User: What surface does this minibinder cover on the ADP compounds hydrolase NudE from Pseudomonadaceae?

Target: MRSLPTILKTELRARSDWFQIEALHLEFANGQQRVYERLRGSGYESVLVVALADPQHVLLVREYAVGVEQRVLGLPKGGVEPGETTLQAANRELMEEVGLRAGRLRELGTLTLAPGHLCHSCRVVLAEDLQPCIATGDEPEPLEVMQVPLSQLPALVASGELQEARAIAALFMALSRSSRI

Starting binder: MTFQEQFLEAADTMSPEQLEVYKFKLLAAAAEWLEAIERDPDATPEEREAARSFMRSVLELMRR

Co-folded model of the target and the binder:
Amino acid sequence: MRSLPTILKTELRARSDWFQIEALHLEFANGQQRVYERLRGSGYESVLVVALADPQHVLLVREYAVGVEQRVLGLPKGGVEPGETTLQAANRELMEEVGLRAGRLRELGTLTLAPGHLCHSCRVVLAEDLQPCIATGDEPEPLEVMQVPLSQLPALVASGELQEARAIAALFMALSRSSRI
Amino acid sequence: MTFQEQFLEAADTMSPEQLEVYKFKLLAAAAEWLEAIERDPDATPEEREAARSFMRSVLELMRR
């Protein structure tokens, strides 16, 4: 296994309120140098929450996604704020987007998004024992919250309503064990 | 029946057009799941096998 290339220099090429384009000057083991670019957001860590209302129902939300200019069905999600743990962020996002607080949370692993270009990772959290709470989120529009039977998820994927591969993978990560019965 | 087995079984009732879309979505999700599990030092042998077995089944589905 070859050593990782050496980062000789990191250079900011462009920035906006939310994004930065960084150029990394790399030296590979054979002495060749290359410049690669990556996109970095204002934060690089987020959570994706598999929230079970009961053993047979999962919560999905429909939220506007500017990248595709449509409301997209998926899992509750959001960025980790400074000073938060992954589990604290997951519960906060659940409270803000869904109006529920989880009594039991467990981190299941990490998914990446286009790691050849994006500096971003997403922690998958299983949330159970949900209780109503007062939401204090500042979402620009109400999110549609759906309690969905697990048995209906294949149909939502087949119809094209549930499209995001990471959401589907997170569902497998949380629910794949036969002992989940 | 496991959660992932329900997804494989659902394919049997789909039209060819639905199946084409479905199988590629499952392939993408299976790849994401497998990568996450293989990178996780705390994943149990059972979790690793579930992801690997699902990927094998999805690859077989792709042959349809």

Advisor: It covers a largely hydrophobic, helical patch that includes target Leu153, Pro154, Val157, Phe172 and Met173, with polar loop residues alongside. All structures and binding outcomes here are predicted, not measured. Each candidate mutates the incumbent, the best binder so far, and is compared with it.

User: What does p.Pro45Glu do?

Advisor: Predicted binding is essentially unchanged, so the starting design stays. Neither proline nor glutamate keeps contact with the target from this spot in helix 3.

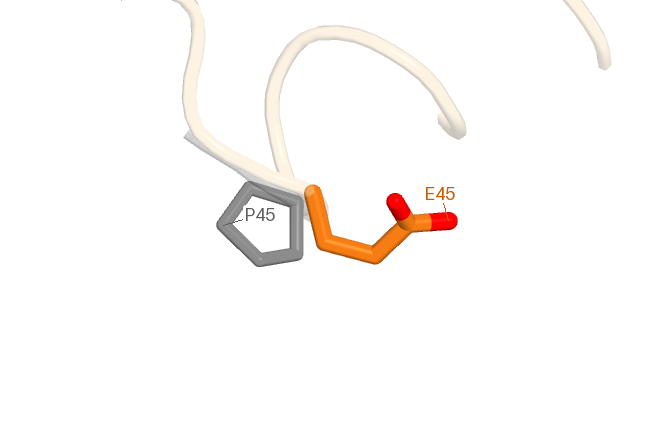
Binder p.Pro45Glu, old side chain gray and new orange, with no target residue (blue in close-ups) near enough to draw. Each close-up shows one of several predicted models, with close polar atoms joined by dashes; the description keeps to bonds found in a majority of the models.

User: What about p.Tyr22Trp, p.Trp33His and p.Asp40Phe together?

Advisor: They are predicted to diminish binding. Binder Tyr22 rests on target Pro154, Val157 and Ala158, binder Trp33 covers target Phe172, Met173 and Ser176, and binder Asp40 grazes target Leu108. The candidate has no reliable placement. Resizing two fitted rings may be responsible, but no mutation is isolated.

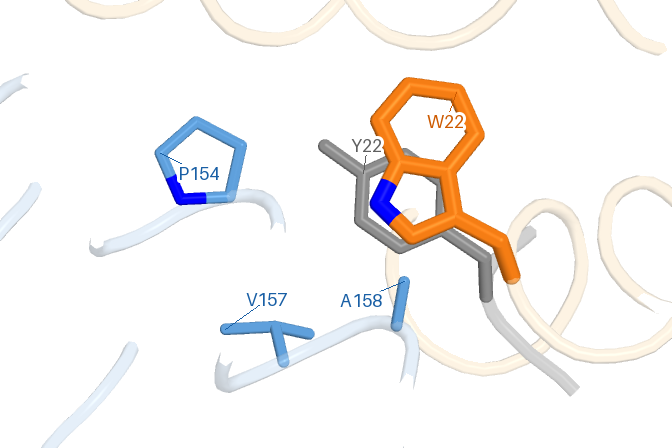
Binder p.Tyr22Trp beside target Pro154, Val157 and Ala158.

User: And p.Tyr22Val alone?

Advisor: This is predicted to diminish binding, and the binder's position becomes uncertain. Short, branched valine probably cannot span target Pro154, Val157 and Ala158 as the ring does.

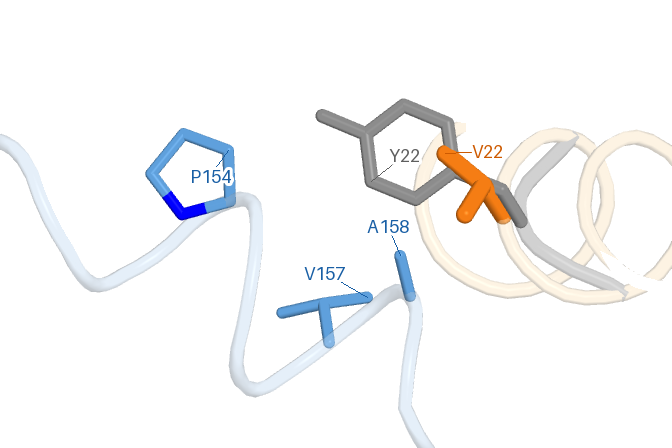
Binder p.Tyr22Val, overlaid on the earlier pose, with target Pro154, Val157 and Ala158.

User: How do p.Phe7Leu and p.Trp33Tyr fare?

Advisor: The pair is predicted to diminish binding. Binder Phe7 lies against target Leu153, Pro154 and Phe172, sharing that last partner with binder Trp33. Shrinking both may leave the patch poorly covered, though no dependable complex emerges to show it.

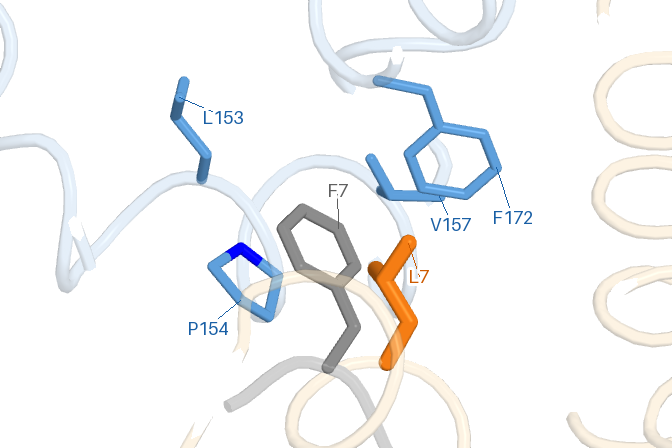
Binder p.Phe7Leu among target Leu153, Pro154, Val157 and Phe172.

User: What comes of p.Lys25Arg, p.Glu35Asp and p.Glu47Asp?

Advisor: They are predicted to boost binding, and all three enter the incumbent. Binder Arg25 keeps lysine's packing against target Val157 and Gln163 and adds a hydrogen bond to the latter. Where binder Glu47 only brushes target Arg177, aspartate forms a salt bridge with it and hydrogen bonds to target Ser178, including its backbone. Binder position 35 skims target Thr112 either way, and binder Ala29 loses target Phe172. The new polar links plausibly explain the gain, but their shares cannot be separated.

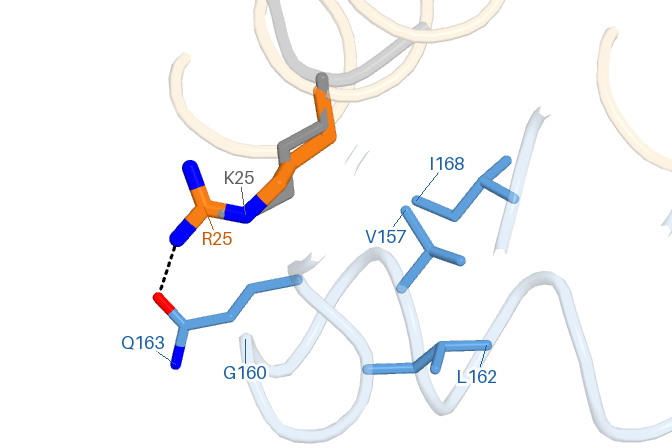
Binder p.Lys25Arg with target Val157, Gln163 and Ile168.

User: What happens with p.Leu26Lys?

Advisor: It is predicted to diminish binding sharply. Binder Leu26 has no lasting target contact and the candidate cannot be placed reliably, so contacts do not explain this. A charge here might disturb the binder's own packing.

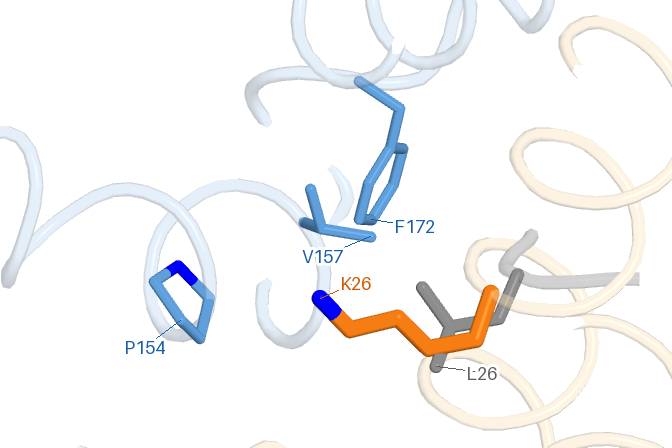
Binder p.Leu26Lys, overlaid on the earlier pose, with target Pro154, Val157 and Phe172.

User: And p.Trp33Phe?

Advisor: The swap is predicted to diminish binding, leaving no trustworthy pose. Phenylalanine is still aromatic, so tryptophan's broader reach across target Phe172, Met173 and Ser176 seems to matter.

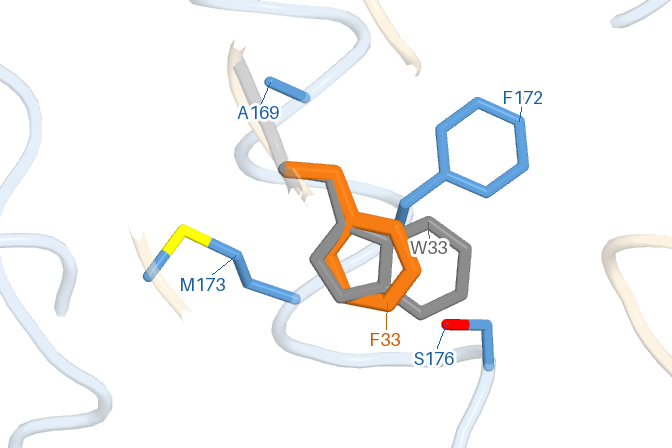
Binder p.Trp33Phe facing target Ala169, Phe172, Met173 and Ser176.

User: How about p.Phe3Ala?

Advisor: It is predicted to diminish binding. Binder Phe3 nestles among target Leu153, Leu171, Phe172 and Leu175, of which alanine reaches only Leu175. Hydrogen bonds to target Ser176 and Gln163 also disappear, and new packing elsewhere apparently fails to compensate.

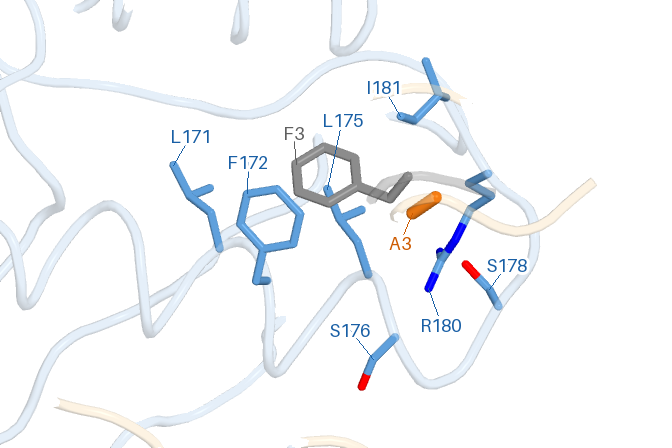
Binder p.Phe3Ala near target Leu171, Phe172 and Leu175.

User: What of p.Tyr22Leu, p.Trp33Phe and p.Ala36Phe?

Advisor: Together they are predicted to diminish binding greatly. Two binder rings give way to smaller side chains, while binder Ala36, which meets target Met173, becomes bulky. Lost coverage and crowding are both possible, but the complex is too uncertain to tell.

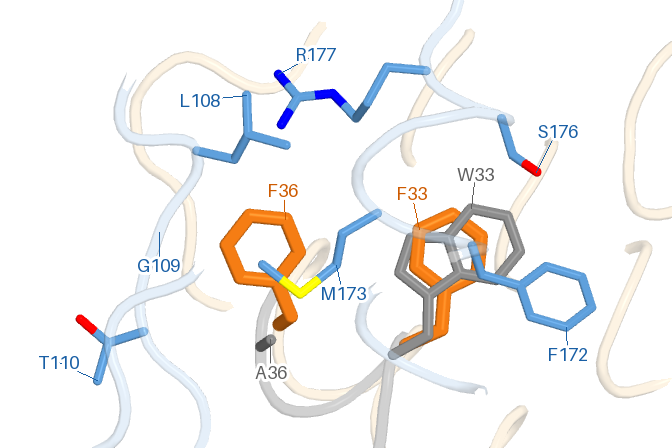
Binder p.Trp33Phe and p.Ala36Phe with target Leu108, Phe172 and Met173.

User: And p.Phe3Trp, p.Gln18Val and p.Arg25Tyr?

Advisor: This set is predicted to diminish binding steeply, with no settled placement. Tryptophan may overfill the hydrophobic site around target Leu153, and tyrosine may not reproduce arginine's fit against target Gln163. Binder Gln18 has only a glancing contact with target Ala158 to lose.

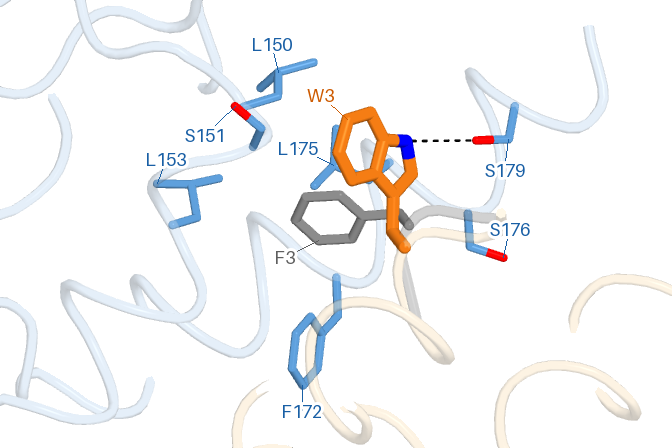
Binder p.Phe3Trp near target Leu153, Phe172 and Leu175.

User: What do p.Ala10Gln and p.Glu46Arg do?

Advisor: Predicted binding holds level, and neither is kept. Binder Gln10 retains target Pro154 and adds Ala158, while binder position 46 still just grazes target Ser178. Other shifts may offset the addition, including binder Tyr22 losing target Pro154.

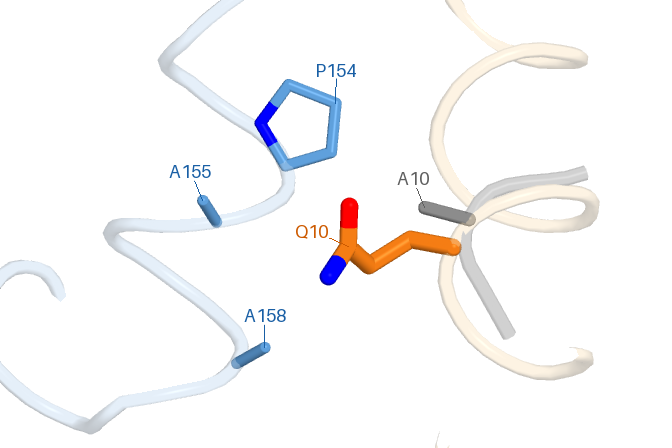
Binder p.Ala10Gln beside target Pro154, Ala155 and Ala158.

User: How do p.Phe3Glu and p.Arg25Gln fare?

Advisor: They are predicted to diminish binding severely, and no convincing complex forms. Burying glutamate among the target's leucines would probably be costly, and glutamine has less reach than arginine toward target Gln163.

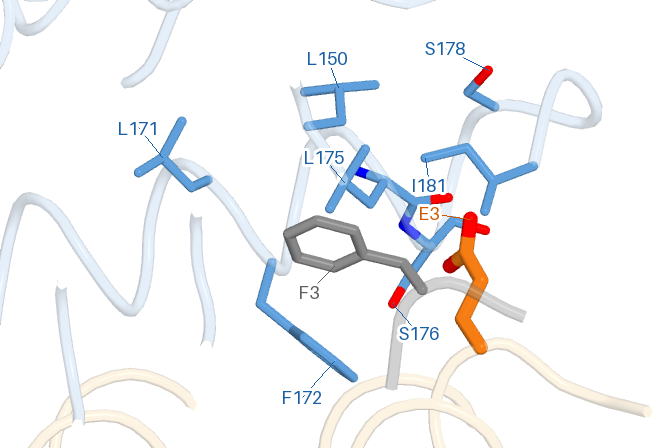
Binder p.Phe3Glu near target Leu171, Phe172 and Leu175.

User: What about p.Phe3Leu with p.Gln4Pro?

Advisor: This pair is predicted to boost binding greatly, and both join the incumbent. Binder Leu3 keeps phenylalanine's hydrophobic partners and adds a backbone-to-backbone hydrogen bond with target Leu175. Binder Pro4 still meets target Phe172 and replaces glutamine's hydrogen bond to target Ser176 with packing. Binder Thr2 now lies against target Ser176 and Arg177, and binder Arg25 moves its hydrogen bond from target Gln163 to the backbone of target Val157. Proline often suits a helix's first turn, so the pair may seat this end more snugly, though neither earns the credit alone.

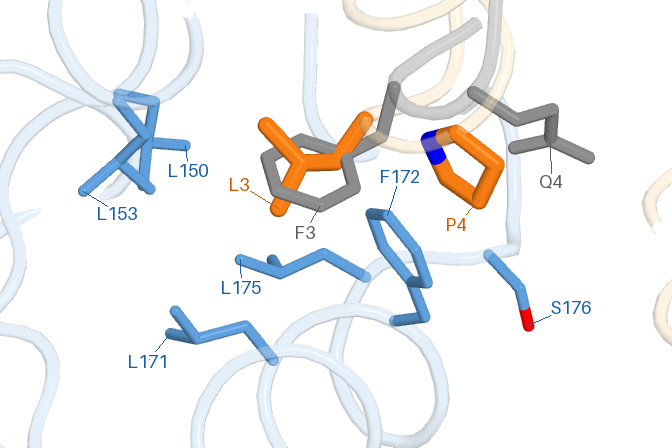
Binder p.Phe3Leu and p.Gln4Pro with target Leu153, Phe172, Leu175 and Ser176.

User: And p.Leu3Tyr with p.Ala36Phe?

Advisor: These are predicted to diminish binding heavily, leaving the pose unresolved. Both add bulk where smaller residues already fit, against target Leu175 and Met173 respectively, so either could cause crowding.

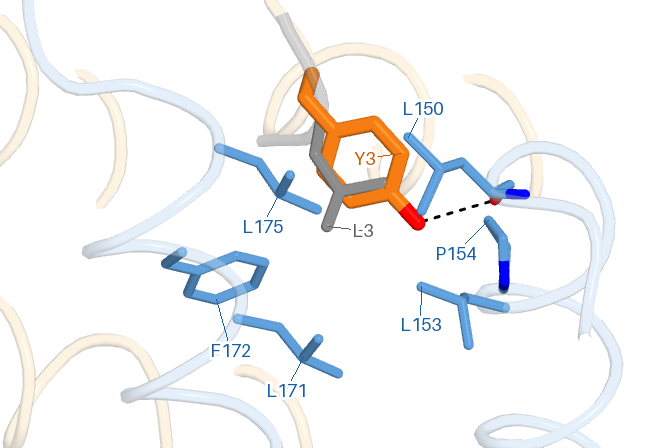
Binder p.Leu3Tyr among target Leu153, Leu171, Phe172 and Leu175.

User: What does p.Ala28Pro do?

Advisor: It is predicted to boost binding and is carried forward. Either residue only skims target Ala165, so direct contact does not explain the gain. Binder Val21 picks up target Ala158, binder Ala29 replaces binder Glu32 against target Ala165, and binder Arg25 loses its hydrogen bond to target Val157. Proline usually strains a helix, but here it may reshape helix 2 usefully.

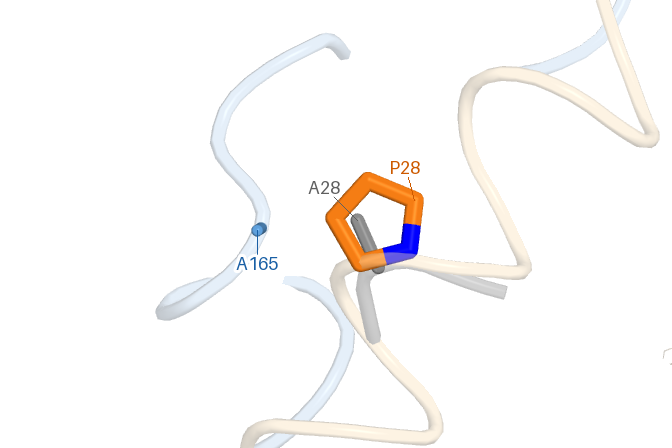
Binder p.Ala28Pro beside target Ala165.

User: How about p.Pro4Lys and p.Arg39Glu?

Advisor: The combination is predicted to diminish binding sharply. Binder Lys4 hardly reaches target Phe172 and loses target Ser176, while binder Thr2 and Leu3 also shed packing. Binder Glu39 lacks arginine's hydrogen bond to the backbone of target Thr110, presumably because glutamate cannot donate one. Either loss could contribute.

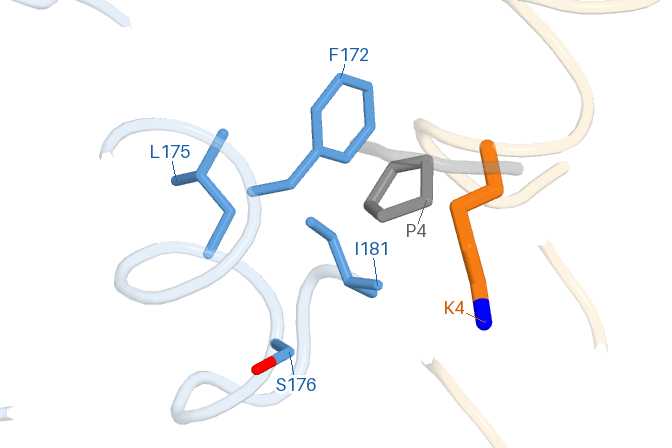
Binder p.Pro4Lys near target Phe172, Leu175 and Ser176.

User: And p.Ile37Met?

Advisor: Predicted binding stays about the same, so the incumbent stands. Binder Ile37 has no persistent target contact, and methionine merely brushes target Leu108 and Met173. Binder Arg39 also loses its bond to target Thr110, suggesting that this bond is dispensable.

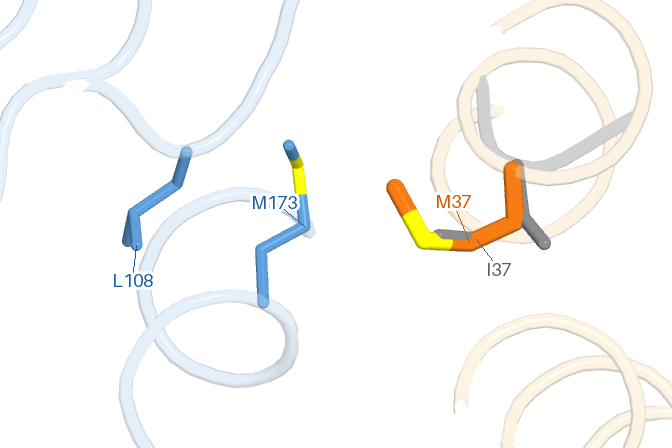
Binder p.Ile37Met with target Leu108 and Met173.

User: Which design is best overall?

Advisor: The one carrying p.Phe3Leu, p.Gln4Pro, p.Lys25Arg, p.Ala28Pro, p.Glu35Asp and p.Glu47Asp, which together are predicted to boost binding greatly over the start.

Final binder: MTLPEQFLEAADTMSPEQLEVYKFRLLPAAAEWLDAIERDPDATPEDREAARSFMRSVLELMRR

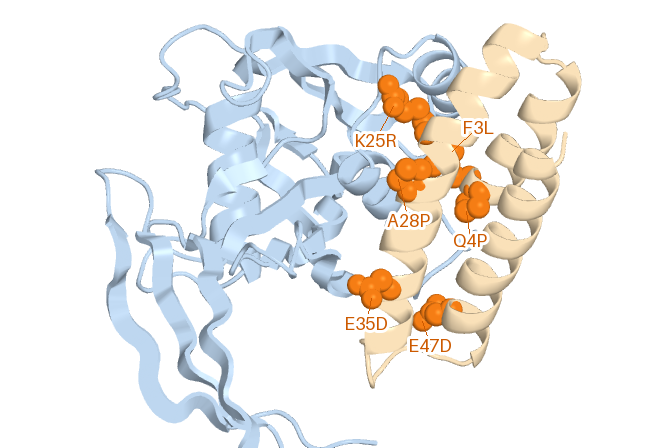
The final complex, target pale blue and binder pale orange, with side chains that differ from the start as orange spheres.

User: What does this target want from a binder?

Advisor: The predictions favor closely fitted hydrophobic cover around target Phe172 and along target Leu153 to Ala158. On the binder, that means Leu3 paired with Pro4, aromatic Phe7 and Tyr22, the broad ring of Trp33, and probably a small residue at 36. At the rim, they favor binder Arg25 against target Gln163 and acidic binder residues at 46 and 47, both of which form salt bridges with target Arg177 in the final model. Binder Leu26 and Pro28 appear to help indirectly.

In the binder, they disfavor alanine at 3, valine at 22, lysine at 26 and a smaller ring at 33. Charge or extra bulk at 3, lysine at 4 and phenylalanine at 36 also look worth avoiding, though that evidence comes only from combined mutations.